Student: The target is an AAA+ ATPase domain-containing protein from Bacteroidota: MVQRSKQIFIITGHTGSGKTTFLQNLVETIMKEGYSVTGFLAPLSLSDSQNQSYEIQNIETRKCIPLASRKAISGWIKTGGFYFNPEAINAGNNILRIPAILNSDLIIVDEVGPFELDDKIWAHSISRLLSLPDITMILVVRIKLVQNVIEKWNLKITDIINIEFVTVTEASKMIISKLK

The starting design is a 73-residue minibinder: MLTKEEREALKRLKGKEVRFAGEDKPYRVEHIYNAPPDEEYPEERFYVFARAPDGGTRFRELNEEEVRELIAQ

How does it sit?

Tutor: Every structure and binding effect here is computed, not measured. The binder lays its strands across a target strand, helix and nearby loops. Binder Y33, Y47, F49 and F59 cover a hydrophobic patch including target I143, V146, I157, I160 and F165. Binder R51 and T57 hydrogen-bond to the target's loop backbone, while Y41 and E61 meet target K144.

Student: Does Y41->H + R58->F + E61->M reduce the binder's affinity?

Tutor: Yes, predicted affinity falls sharply, and no reliable pose emerges. Y41 and E61 both rest against target K144 in the parent, our best design so far, and methionine cannot keep E61's salt bridge. R58 only grazes target Q147. The blame can't be apportioned.

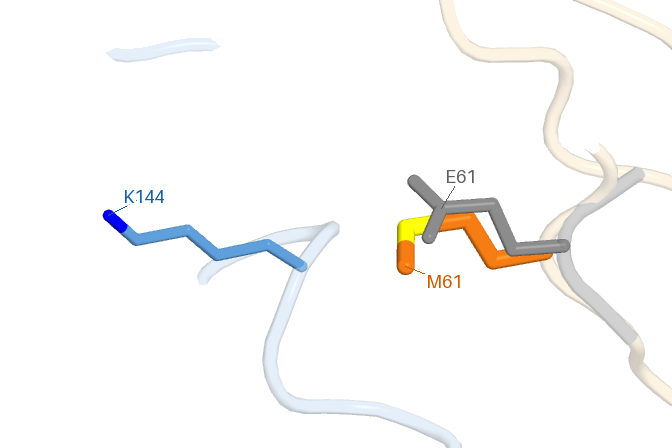
E61->M near target K144, with the old side chain gray, the new orange and target residues blue. Each close-up shows one of several predicted models, with close polar atoms joined by dashes; only those that persist from model to model count as bonds in the text.

Student: Is F49->R + R51->E a downgrade?

Tutor: Yes, a large predicted downgrade, with no dependable placement. On the third strand, F49 covers target I157 and I160, and R51 bonds to the backbone of target I157 and T158. Arginine probably suits the isoleucines poorly, and glutamate cannot donate those bonds.

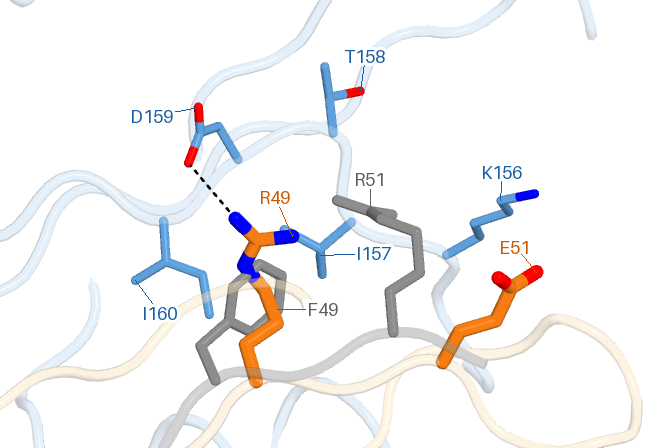
F49->R + R51->E beside target I157, T158 and I160.

Student: With Y47->L + F49->I, does binding drop?

Tutor: Yes, steeply in the model, and the pose becomes uncertain. The parent's rings cover target I143, I157 and I160. Both replacements are hydrophobic, so size or shape may matter too.

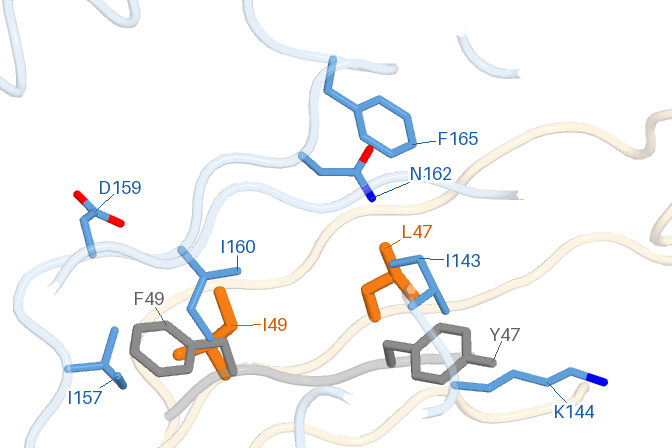
Y47->L + F49->I facing target I143, I157 and I160.

Student: Would E30->R + E61->Y be a step backward?

Tutor: Yes, predicted binding worsens. R30 turns a like-charge pairing with target D159 into a salt bridge. Y61 gives up the bridge to target K144, which binder E40 picks up. However, R51 and T57 lose bonds to the backbone of target I157 and L155, respectively, which may outweigh the gains.

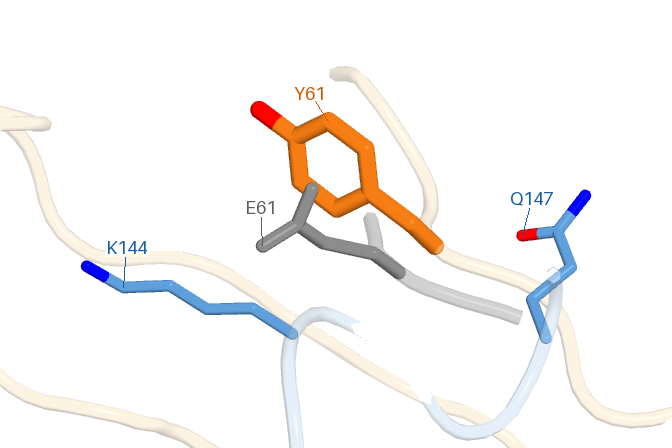
E61->Y near target K144 and Q147.

Student: What does Y33->W + A35->Y do to affinity?

Tutor: It raises predicted affinity, so this mutant becomes the parent. On the second strand, the larger W33 keeps target N162 and F165 and also reaches I160. A35 has no steady partner, whereas Y35 lies against target I143 and E164 and hydrogen-bonds to N162 and E164. Both rings plausibly fill unused space.

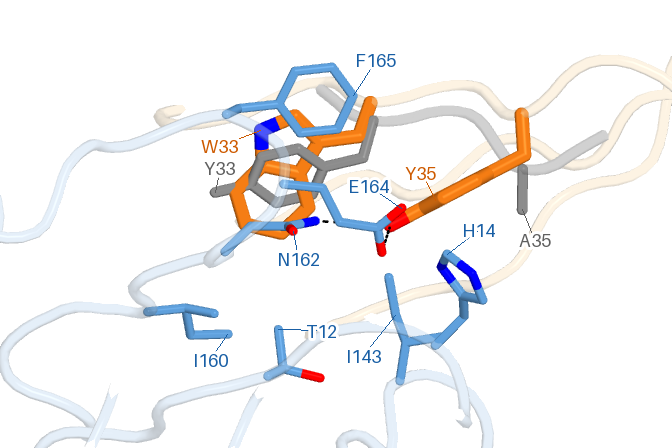
Y33->W + A35->Y among target I143, I160, N162, E164 and F165.

Student: Could Y47->K + D54->E + R60->K weaken the interaction?

Tutor: Yes, it likely weakens it greatly, leaving no credible pose. D54's backbone bond to target K156 and R60's light touch on target Q147 face only conservative changes. I suspect replacing the ring on target I143 with a charge, though that isn't isolated.

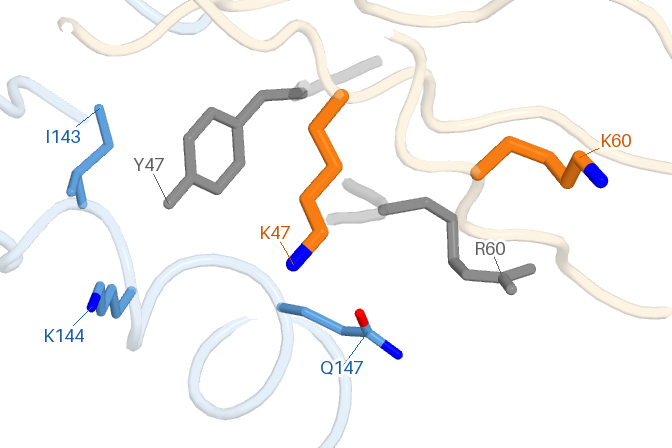
Y47->K + R60->K near target I143, K144 and Q147.

Student: Does G56->T + E61->D reduce affinity?

Tutor: No, predicted affinity seems steady, and the parent stays. Position 56 just brushes target K156 either way. The shorter D61 loses target K144, while binder H31 gains a bond to the backbone of target I160. E61's salt bridge looks dispensable here.

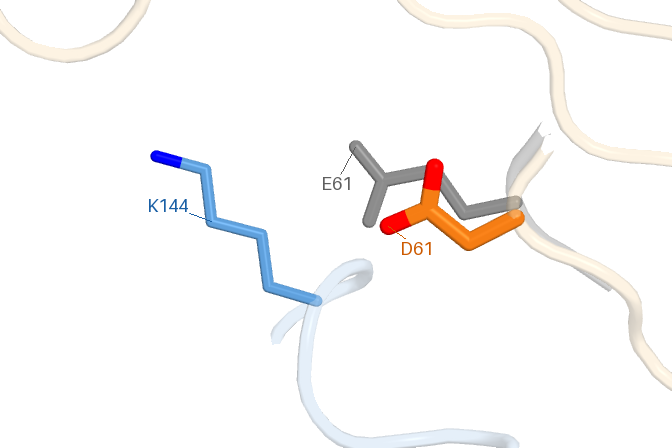
E61->D beside target K144.

Student: Should F49->Y + R60->Y count as a downgrade?

Tutor: Yes, a severe one by prediction. Y49 still covers target I157 and I160 and adds a bond to I157's backbone, while Y60 loses a marginal touch on target Q147. These contacts don't explain the loss.

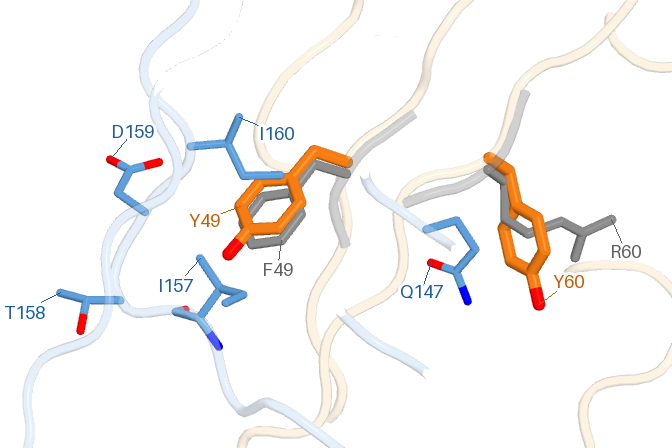
F49->Y + R60->Y with target Q147, I157 and I160.

Student: Take Y35->G + R51->Y. Does binding drop?

Tutor: Yes, modelled binding drops. Glycine surrenders Y35's packing and hydrogen bonds, merely skimming target H14. Y51 keeps the backbone bond to target T158, but both it and binder T57 lose theirs to I157. Either change could be costly.

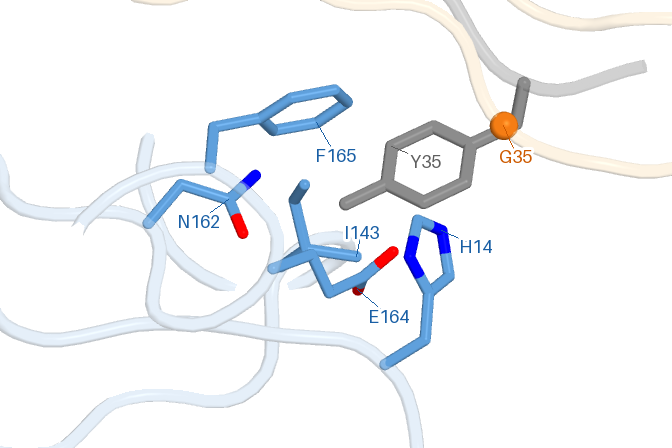
Y35->G near target H14, I143, N162 and E164.

Student: Would W33->D + Y41->T set the binder back?

Tutor: Yes, predicted binding gets much worse. D33 keeps target F165 but loses I160 and N162, and T41 leaves target K144. A small, charged side chain probably fits this largely hydrophobic surface badly.

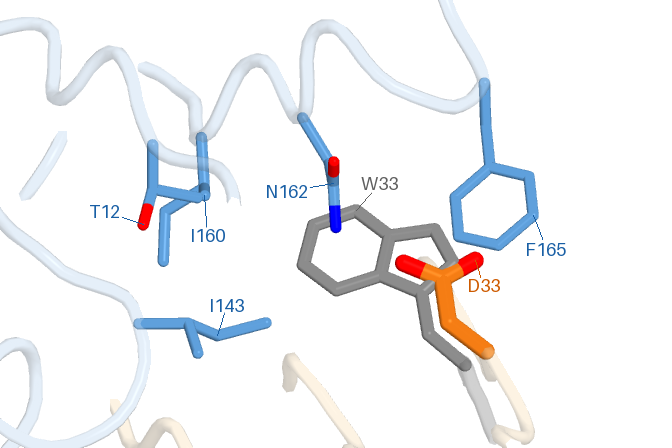
W33->D facing target I160, N162 and F165.

Student: What about Y47->D + R51->E + F59->M?

Tutor: Computed affinity plunges, and the binder has no trustworthy pose. Acids replace the ring on target I143 and the donor to the target's loop backbone, both plausible costs. Methionine's effect at 59, where phenylalanine covers target I143, V146 and I160, can't be separated.

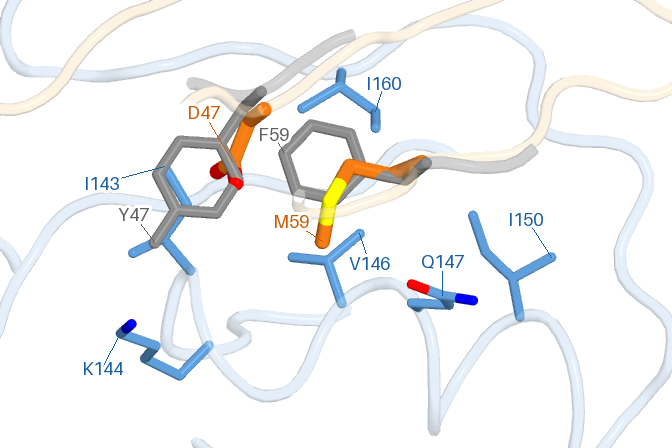
Y47->D + F59->M laid onto the parent's pose, near target I143, V146 and I160.

Student: Could Y27->M + Y41->D + F59->L weaken the interaction?

Tutor: Unlikely; it is predicted to strengthen it, making this the new parent. Position 27 has no steady target contact either way. In the loop, D41 trades packing on target K144 for a salt bridge. L59 loses target I143 and I160, keeps V146 and gains a backbone bond to Q147. The charge pairing is an appealing explanation, but unproven.

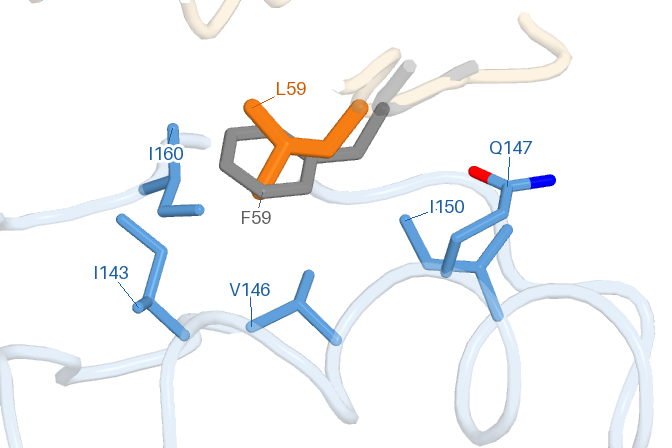
F59->L beside target I143, V146, Q147 and I160.

Student: Does Y35->Q + D41->Y + R45->Q lower affinity?

Tutor: Yes, predicted affinity decreases. Q35 keeps only target H14, losing I143, N162 and E164. Y41 reverts from salt bridge to packing on target K144. Q45 replaces a like charge near that lysine with a hydrogen bond, apparently too little to compensate.

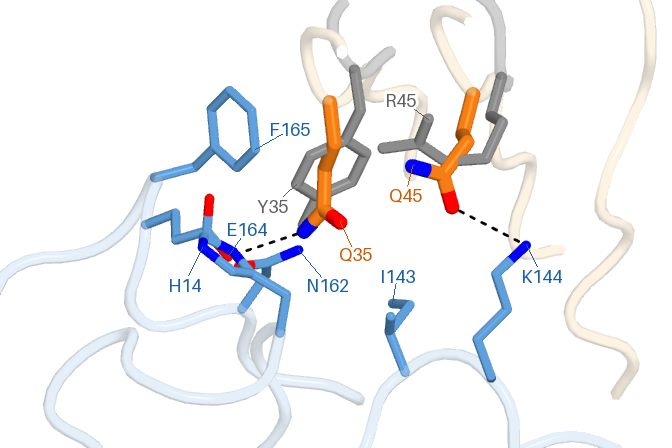
Y35->Q + R45->Q near target H14, K144, N162 and E164.

Student: Is E40->D + L59->I a downgrade?

Tutor: No, essentially a lateral move in the predictions, so we keep the parent. The shorter D40 loses its touch on target K144. I59 retains target V146 and the backbone bond to Q147, and now rests against Q147 too. Either branched side chain seems acceptable.

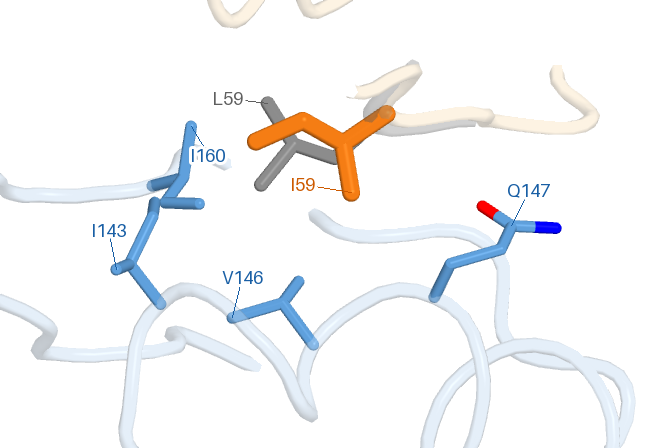
L59->I beside target V146 and Q147.

Student: Does binding drop with H31->Y + Y35->F + T57->R?

Tutor: Yes, drastically in the prediction, with no convincing pose. Each change disturbs a hydrogen-bonding residue: H31 bonds to target D159, Y35 to N162 and E164, and T57 to the backbone of L155 and I157. F35 lacks the hydroxyl, and arginine may crowd the target's loop.

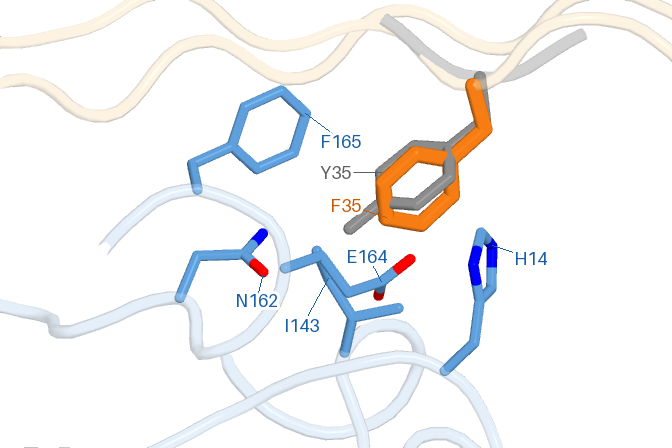
Y35->F laid onto the parent's pose, near target N162 and E164.

Student: Would E40->W + R51->Y be a step backward?

Tutor: Yes, expected binding worsens. W40 loses contact with target K144, and Y51 again bonds to the backbone of target T158 but not I157. Arginine's several donor groups may span that loop better.

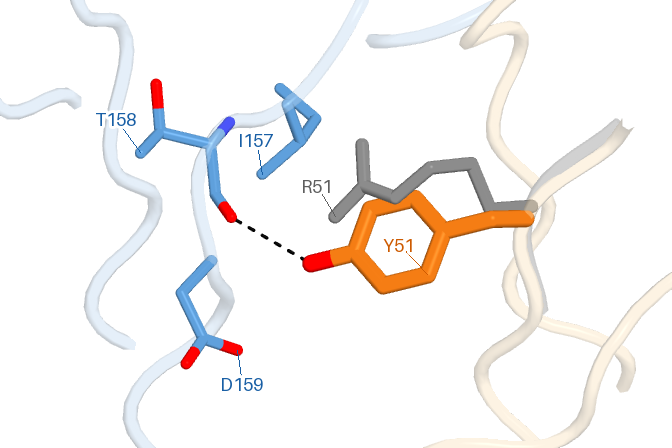
R51->Y beside target I157, T158 and D159.

Student: Which design is best overall?

Tutor: The one carrying Y33->W + A35->Y and Y27->M + Y41->D + F59->L. It is predicted to bind far better than the start, with a confidently modelled interface: MLTKEEREALKRLKGKEVRFAGEDKPMRVEHIWNYPPDEEDPEERFYVFARAPDGGTRLRELNEEEVRELIAQ

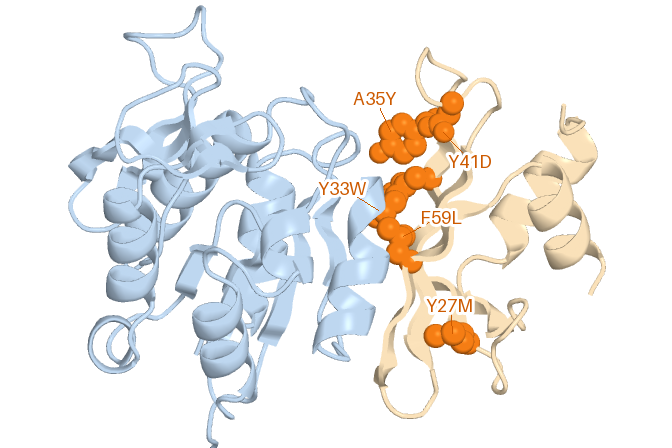
The final complex, with the target pale blue, the binder pale orange and side chains that differ from the start as orange spheres.

Student: So what does this target want?

Tutor: The predictions favor broad rings over its hydrophobic patch: binder W33, Y47 and F49, plus Y35, whose hydroxyl can reach target N162 and E164. A branched hydrophobic residue suffices at 59, against target V146. They also favor keeping R51 and T57 for the target's loop backbone, H31 for target D159, and an acid at 41 for target K144. Positions 40 and 61 look more forgiving.

Avoid charges at 33, 47 and 49, shrinking those rings or Y35, and replacing R51. Even tyrosine at 49 is suspect. Because the changes come in groups, each preference is an inference, and an extra salt bridge or hydrogen bond doesn't guarantee better predicted binding.